How does a small helical protein grip a surface that mixes exposed glycines, greasy side chains and positive charges? The target, a ferritin domain protein from Haloferacaceae, poses that problem to an 89-residue minibinder. Every structure and binding verdict here comes from computation, not experiment.

Target: MDASDLAATLRDDHETAFSRLGSSKAMYAITNGEMDGGIVRAAAAINADAISTVTDEWSDNNISDTDGHVDEIDETDPDAVFALIATDAGKRAMDLNPDISQKEAVSRPRLYDVLESMETIASRLGGLLARSLMTIEQVSQMVGFFIGNADTKTANEFRDLKRMIESDRDRILTALNSTCESDTAWEDAQNSADAVIEAAYDEYVDSLEQMGIKPKNVC

Starting binder: MTKKEKLIAQIELDIRDLEEVLAHNQRNQDDDDPDPPLDAQMRKLIRRVYVLQRMLKVVLNGDDEDVDVLDPLYDSQDDEAIEAFLANA

Computed backbone of the complex, before any changes:
């Protein structure tokens, strides 16, 4: 197996989750029915802060050796990839700068608790891959939301966010290929990725049910 | 890039991103179970594509004066001003 095969398998095995989590109905769930641009911005900032915190803790043993310049990062070194993601996502969370009241309307996604429980390099990279694939779809919807609201400046900010996450995905794919040397490592990566997707989808279902909306596949 | 070329590129990018979102959402629509909030969002995005397509046509066929008028209107996010301009173009 290689990392591209894993990404394809995840999309096939979780077709409903990717379809639903990447739709405008997911944005309705995220905004608690408000469909408000400020809440969308807050959700993106909370996501960026969460991934920054998780990957920063994973990279602690490399912090003193990193000067914050990313042009010479060894993409085959998972700890260097974690540090890069942490730095870039942390800056993005600060730059998004949502209103405090709107941050209070958005909870930290449950998938980040699942990511924090992962203890092997393979499982961490697999979980990050799943998170990146889902988040790219969600940010695509956010771009469309802001274009639909005639907010071109914010749409361009979210295009930049999408590009950052696509770059993260590509680095994760490279790191998976260089570090997963056994069937057990690939299985750990896949099991982790599955758990992340399932946590995201379960939270989506729970959110819609609390709003009195029935997701198609939970009946 | 010229001002015209930049505006064309930005409008084309907006249309492409909206069409991708609409295609994704249409694959997830349930004809047997209407969803009024999703349906309202879909209508908003479809209308936005239509407005952007009309803007693109004016920019592509227009002269420097048309571009000079439309460029700040595109940036203003003022739907009424944009629609008033397009109604006379």
């Amino acid at each position: 197996m290689d990392a591209s095969d894993l990404a394809a398998t995840l999309r096939d095995d979780h077709e409903t989750a990717f379809s639903r989590l990447g739709s405008s109905k997911a944005m309705y769930a995220i905004t608690n029915g408000e469909m408000d641009g400020g809440i969308v911005r807050a959700a993106a900032a909370i996501n960026a802060d969460a991934i920054s915190t998780v990957t920063d803790e994973w990279s602690d043993n490399n912090i003193s050796d990193t000067d914050g310049h990313v042009d010479e990062i060894d993409e085959t070194d998972p700890d260097a990839v974690f540090a890069l993601i942490a730095t870039d996502a942390g800056k993005r969370a600060m730059d998004l700068n949502p209103d405090i009241s709107q941050k209070e309307a958005v909870s930290r996604p449950r998938l980040y608790d699942v990511l924090e429980s992962m203890e092997t390099i393979a499982s961490r990279l697999g979980g990050l891959l799943a998170r990146s694939l889902m988040t790219i779809e969600q940010v695509s919807q956010m771009v469309g939301f802001f274009i639909g609201n005639a907010d071109t400046k914010t749409a361009n900010e979210f295009r930049d966010l999408k590009r950052m996450i696509e770059s993260d995905r590509d680095r994760i794919l490279t790191a998976l290929n260089s570090t997963c040397e056994s069937d057990t490592a690939w299985e750990d990566a896949q099991n982790s990725a599955d758990a992340v997707i399932e946590a995201a989808y379960d939270e989506y279902v729970d959110s819609l049910e609390q709003m009195g909306i029935k997701p198609k596949n939970v009946c | 890039m010229t001002k015209k070329e930049k505006l064309i590129a930005q409008i084309e990018l907006d249309i492409r991103d909206l069409e991708e979102v609409l295609a994704h959402n249409q694959r997830n629509q349930d004809d047997d179970d209407p969803d009024p909030p999703l349906d309202a969002q879909m209508r908003k995005l479809i209308r936005r594509v239509y407005v952007l397509q009309r803007m693109l046509k004016v920019v592509l066929n227009g002269d420097d004066e048309d571009v000079d008028v439309l460029d700040p209107l595109y940036d203003s996010q003022d739907d009424e001003a944009i629609e008033a301009f397009l109604a006379n173009a």

The binder's first helix runs past the target's Arg159, Ile147, Gly144 and Ser24, and a loop and two more helices add contacts. Each candidate makes replacements in the incumbent, the best binder so far.

## Candidate 1

Would leucine 13 to lysine, aspartate 17 to lysine and leucine 52 to methionine make a stronger or weaker candidate?

Prediction: Much weaker, it seems. The binder's Leu13 rests against the target's Arg159, and Asp17 forms a salt bridge with it. Two lysines there probably turn attraction into repulsion, though no reliable docked arrangement emerges to confirm this.

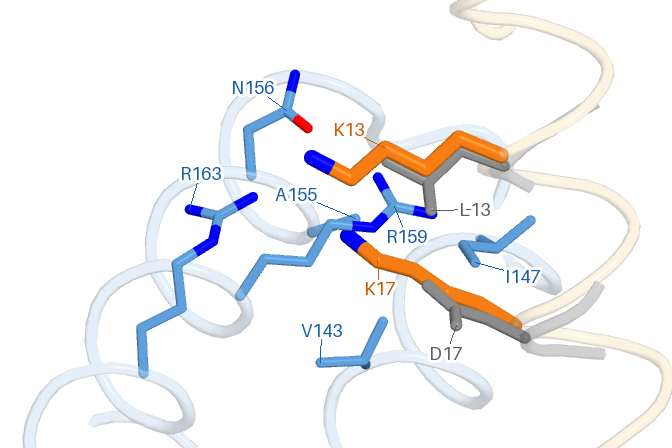
Lys13 and Lys17, overlaid on the earlier pose near Arg159, with old side chains gray, new ones orange and target residues blue. In every panel, a dashed line is a polar contact in that particular model; the description keeps to bonds found in a majority of the models.

## Candidate 2

What's the verdict on aspartate 31 to glutamate and aspartate 33 to proline?

Prediction: Indifferent, with no real change. Neither original residue holds a lasting contact. Glu31 only grazes the target's Lys216, and Pro33, in the loop, stays clear.

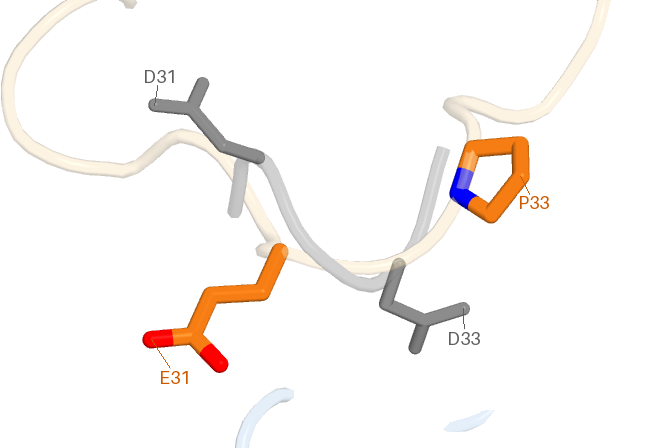
Glu31 and Pro33, with no target residue near enough to draw.

## Candidate 3

Would leucine 13 to threonine and tyrosine 74 to isoleucine leave binding any different?

Prediction: Essentially no. Thr13 still leans on the target's Arg159. In the third helix, Ile74 trades the tyrosine's packing on the target's Thr152 for a backbone hydrogen bond.

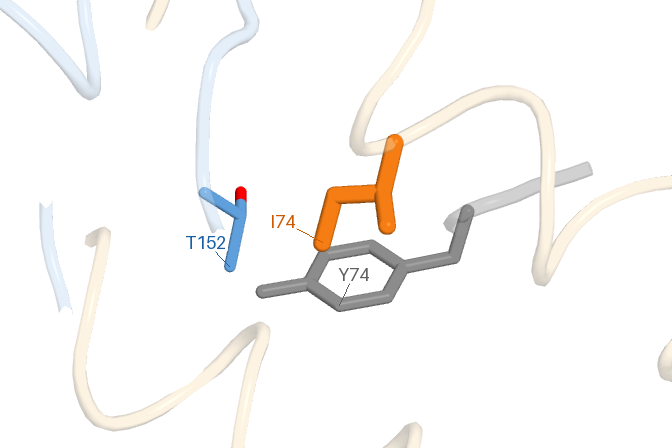
Ile74 beside the target's Thr152.

## Candidate 4

Do glutamate 20 to lysine, tyrosine 74 to leucine and aspartate 79 to glutamine make the binder stick better?

Prediction: No, binding stays roughly where it is. Positions 20 and 79 skim the target at most. Leu74 keeps the packing on the target's Thr152 and adds a backbone hydrogen bond, so an aromatic ring seems optional here.

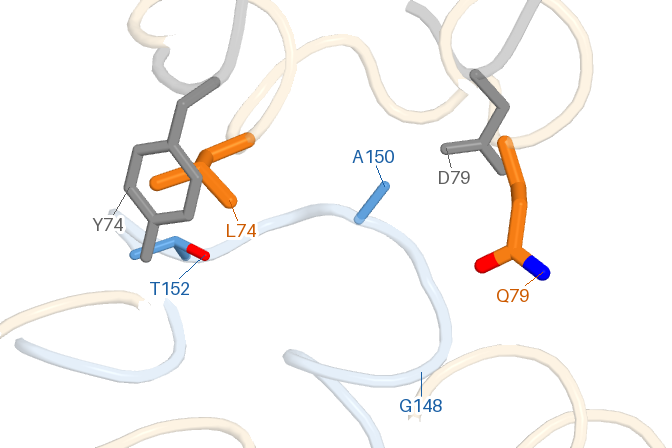
Leu74 and Gln79 with the target's Gly148, Ala150 and Thr152.

## Candidate 5

With valine 21 to tyrosine and proline 37 to tryptophan, is the result stronger or weaker?

Prediction: Far weaker. Tyr21 keeps the valine's contact with the target's Gln141 and adds Gly144 and Ser24, while Trp37 spreads from the target's Tyr28 onto Ser24 and Met35. Yet the binder's Gln41 and Lys44 lose packing, so the big rings may wedge the second helix away.

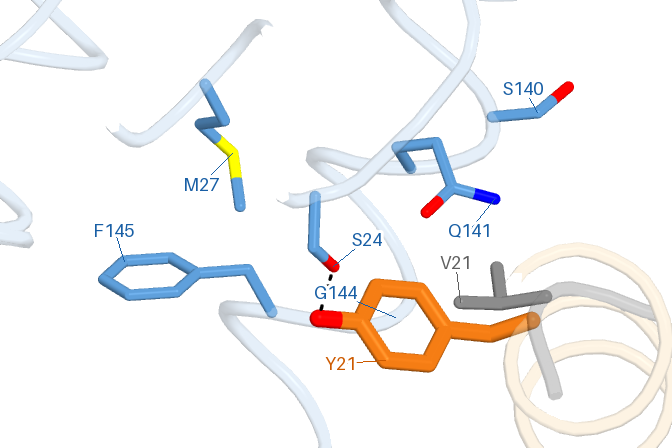
Tyr21 among the target's Ser24, Gln141 and Gly144.

## Candidate 6

Would glutamate 20 to aspartate, aspartate 33 to proline and proline 34 to glycine make a stronger or weaker candidate?

Prediction: Stronger, it seems, and all three carry forward. None of the three new residues does more than brush the target. The binder's Asp32, however, gains a salt bridge to the target's Arg20 and a backbone hydrogen bond to Lys25, while Asp35 gives up its bridge to Lys25. A reshaped loop is plausible, but no single replacement can be credited.

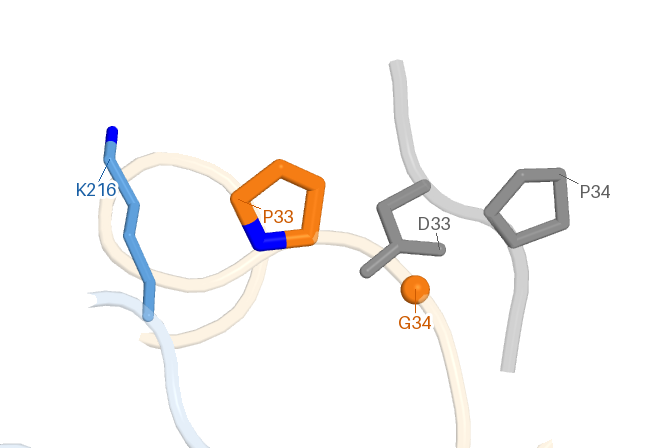
Pro33 and Gly34 near the target's Lys216, with the old binder overlaid on the new pose.

## Candidate 7

What's the verdict on aspartate 35 to serine and glutamine 77 to asparagine?

Prediction: Indifferent. Ser35 turns a glancing contact with the target's Lys25 into a backbone hydrogen bond. Asn77, like the glutamine, sits on the target's Ala150 and hydrogen-bonds to Thr152.

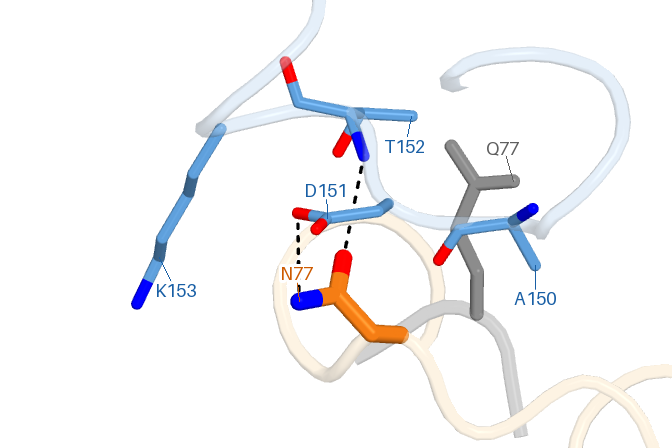
Asn77 by the target's Ala150, Asp151 and Thr152, with the old binder overlaid on the new pose.

## Candidate 8

Would asparagine 28 to leucine and lysine 44 to threonine leave binding any different?

Prediction: Essentially no. Leu28 forfeits a hydrogen bond to the target's Ser19, and Thr44 one to Asn149. The binder's Asp32 loses its bridge to Arg20, but Asp35 regains one to Lys25, which may compensate.

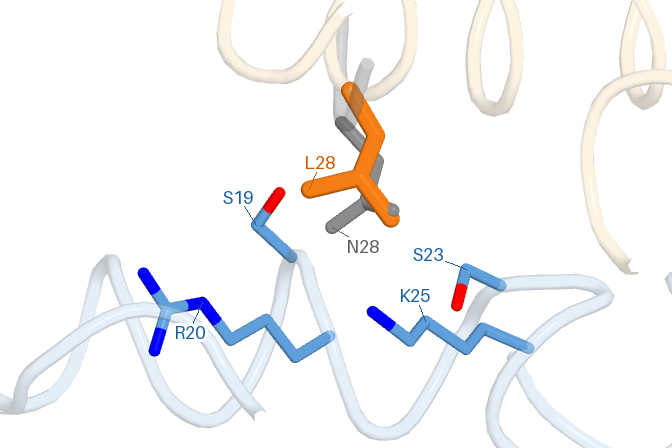
Leu28 near the target's Ser19, Arg20 and Ser23.

## Candidate 9

Do glutamine 41 to tyrosine and glutamine 77 to glycine make the binder stick better?

Prediction: Yes, binding improves, and this becomes the incumbent. On the second helix, Gln41 packs only against the target's Met35, whereas Tyr41 also covers Ser24 and Phe145. Gly77 surrenders a hydrogen bond to Thr152. A ring settling on nonpolar side chains is the likelier source of the gain, though it is not tested alone.

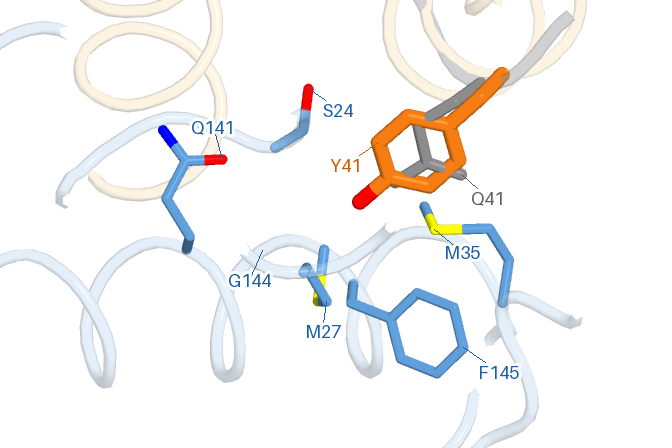
Tyr41 with the target's Ser24, Met35 and Phe145.

## Candidate 10

With aspartate 14 to tryptophan, aspartate 35 to leucine and tyrosine 41 to asparagine, is the result stronger or weaker?

Prediction: Far weaker. Trp14 touches more of the target but cannot keep the aspartate's salt bridge to Arg159. Asn41 holds on to Met35 and loses Ser24 and Phe145. Leu35's added contact with the target's Tyr28 apparently cannot repay these losses.

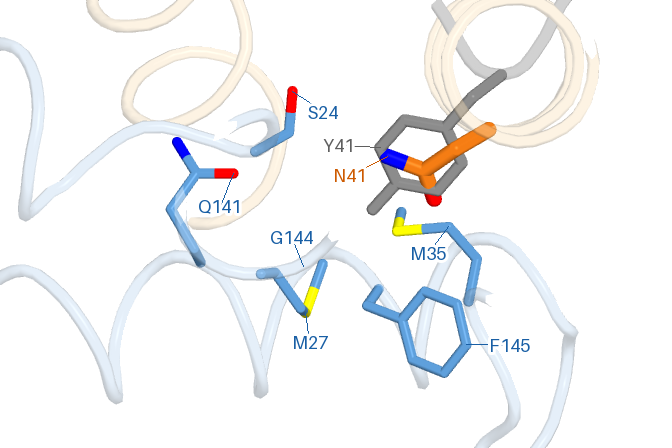
Asn41 near the target's Ser24, Met35 and Phe145.

## Candidate 11

Would aspartate 17 to asparagine, leucine 18 to phenylalanine and leucine 52 to valine make a stronger or weaker candidate?

Prediction: Much weaker, it seems. Asn17 reduces a salt bridge with the target's Arg159 to a hydrogen bond. Phe18 extends the leucine's footprint on Gly144 and Ile147 to Gly148, and Val52 loses a faint touch on Ile147. Lost charge and excess bulk are both suspects.

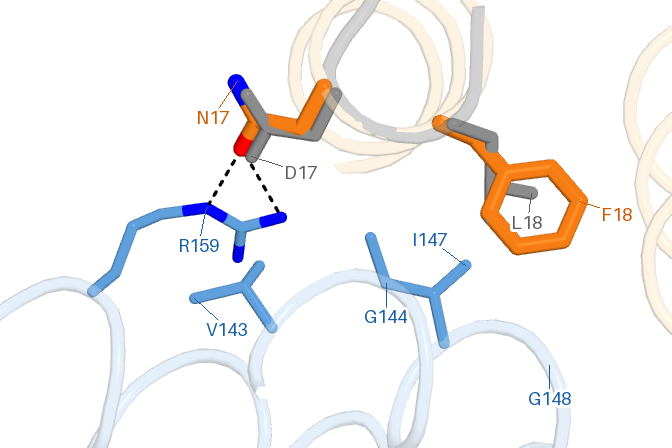
Asn17 and Phe18 against the target's Gly144, Ile147 and Arg159.

## Candidate 12

What's the verdict on leucine 18 to arginine, aspartate 31 to glutamine and lysine 44 to glutamine?

Prediction: Unfavorable, with much weaker binding. Gln31 stays peripheral, and Gln44 keeps the hydrogen bond to the target's Asn149. Arg18 adds one to Gly144's backbone, but puts a long, charged side chain on a largely nonpolar patch, probably at a cost.

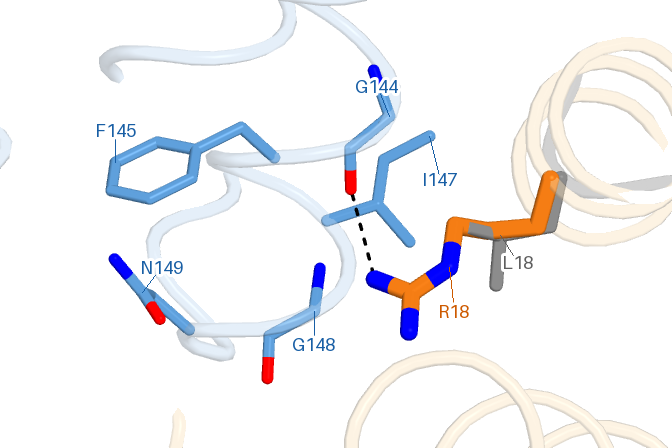
Arg18 over the target's Gly144, Ile147 and Gly148.

## Candidate 13

Would leucine 13 to phenylalanine, proline 33 to valine and lysine 44 to tyrosine leave binding any different?

Prediction: Yes, weaker. Phe13 swaps packing on the target's Arg159 for a backbone hydrogen bond, and Tyr44 shifts from Asn149 to Gly148. Val33 makes no lasting contact, and the binder's Asp32 and Pro36 lose theirs with Arg20 and with Lys25 and Tyr28, respectively, hinting at a disturbed loop.

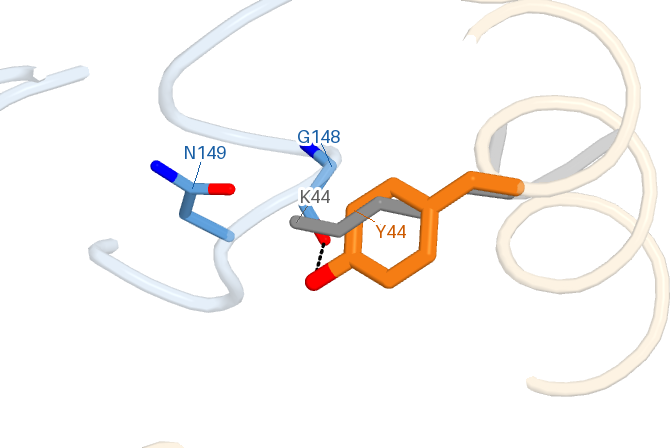
Tyr44 beside the target's Gly148 and Asn149.

## Candidate 14

Do aspartate 14 to valine, leucine 18 to tyrosine and glycine 77 to tyrosine make the binder stick better?

Prediction: No, binding gets far worse. Val14 keeps the target's Ile147 but loses the bridge to Arg159, and Tyr18 leaves Gly144 and Ile147 altogether. Tyr77's new packing on Ala150 and Thr152 seems a poor trade.

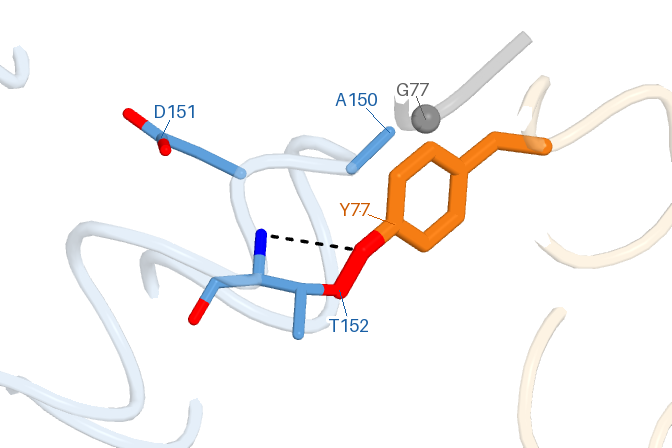
Tyr77 with the target's Ala150, Asp151 and Thr152.

## Candidate 15

With asparagine 28 to aspartate, leucine 52 to threonine and aspartate 75 to glutamate, is the result stronger or weaker?

Prediction: Weaker. Asp28 keeps the hydrogen bond to the target's Ser19 and gains a salt bridge to Arg20. Thr52 and Glu75 shed only slight contacts, though the binder's Tyr74 slips off Thr152. The contacts do not clearly explain the decline.

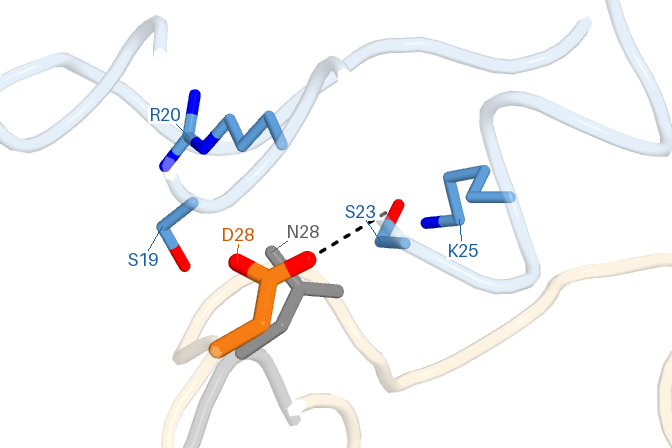
Asp28 near the target's Ser19 and Arg20.

## Candidate 16

Would leucine 18 to tyrosine and aspartate 32 to tyrosine make a stronger or weaker candidate?

Prediction: Much weaker, it seems. Tyr18 merely grazes the target's Ile147, where leucine packs on both it and Gly144. Tyr32 gives up the aspartate's salt bridges to Arg20 and Lys25. Either loss could be responsible.

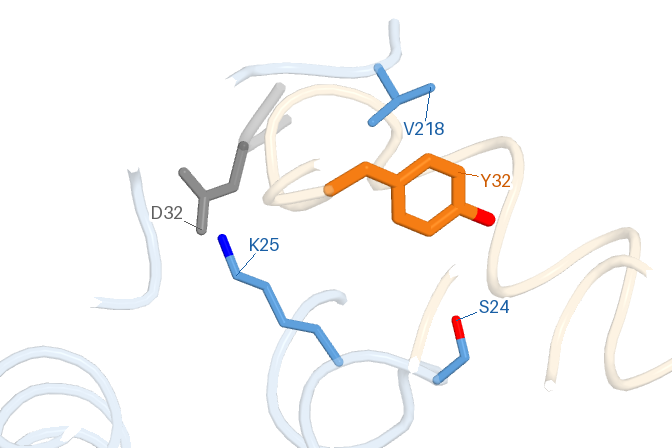
Tyr32 by the target's Ser24 and Lys25, with the old binder overlaid on the new pose.

## Candidate 17

What's the verdict on glutamine 10 to arginine, aspartate 35 to asparagine and leucine 52 to phenylalanine?

Prediction: Unfavorable, with weaker binding. Arg10 drops a hydrogen bond to the target's Asn156, Asn35 moves from Ile213 to Tyr28, and Phe52 still only skims Ile147. The binder's Asp32 also loses both salt bridges, which may contribute.

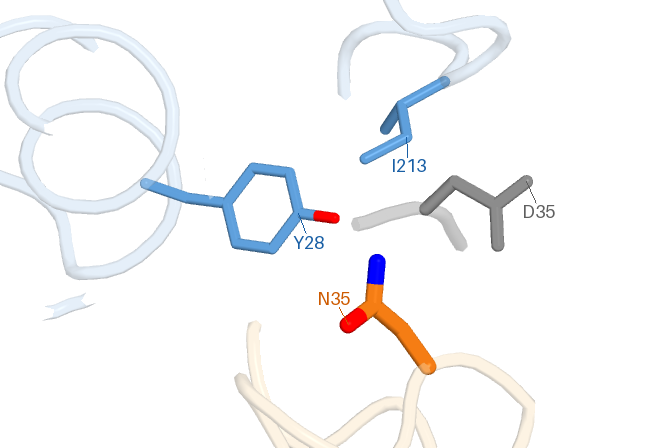
Asn35 near the target's Tyr28 and Ile213, with the old binder overlaid on the new pose.

## Candidate 18

Would proline 36 to leucine and arginine 48 to lysine leave binding any different?

Prediction: Essentially no. Leu36 keeps the target's Lys25 and Tyr28 and adds Ile213. Lys48 retains packing on Ile147 but loses the arginine's hydrogen bond to that residue's backbone and its reach to Gly148 and Ala150. Gain and loss may cancel.

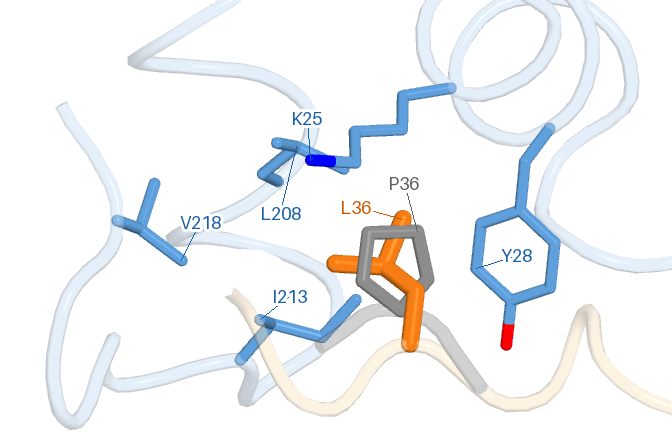
Leu36 among the target's Lys25, Tyr28 and Ile213.

## What does this target want?

The best design is candidate 9, predicted to bind better than the start, with a confidently modelled interface. It carries Asp20, Pro33, Gly34, Tyr41 and Gly77.

Final binder: MTKKEKLIAQIELDIRDLEDVLAHNQRNQDDDPGDPPLDAYMRKLIRRVYVLQRMLKVVLNGDDEDVDVLDPLYDSGDDEAIEAFLANA

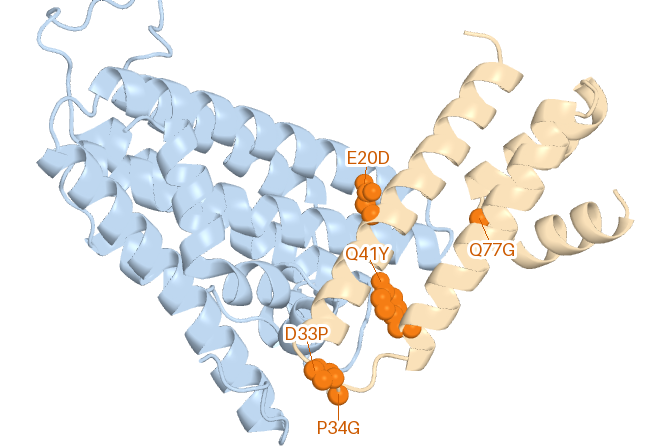
The final complex, target pale blue and binder pale orange, with side chains that differ from the start as orange spheres.

Replacements always come in groups, so each lesson is an inference. The predictions favor aspartates at binder positions 14 and 17, paired with the target's Arg159, and leucine at 18, lying over Gly144 and Ile147. Every candidate altering one of these is predicted to bind far more weakly. They also favor a compact valine at 21, tyrosine at 41 against the target's Met35 and Phe145, and a Pro33–Gly34 loop with Asp32 facing the target's Arg20 and Lys25.

The binder's His24 and Asn25, never varied, supply hydrogen bonds around the target's Ser19, Gly22, Ser24 and Gln141. Binder positions 74 and 77 look tolerant, while Leu52 is safest left alone, since every candidate changing it fares worse. The predictions argue against positive charge facing Arg159, rings or arginine at 18, and large rings at 21 and 37 together, however many contacts they add.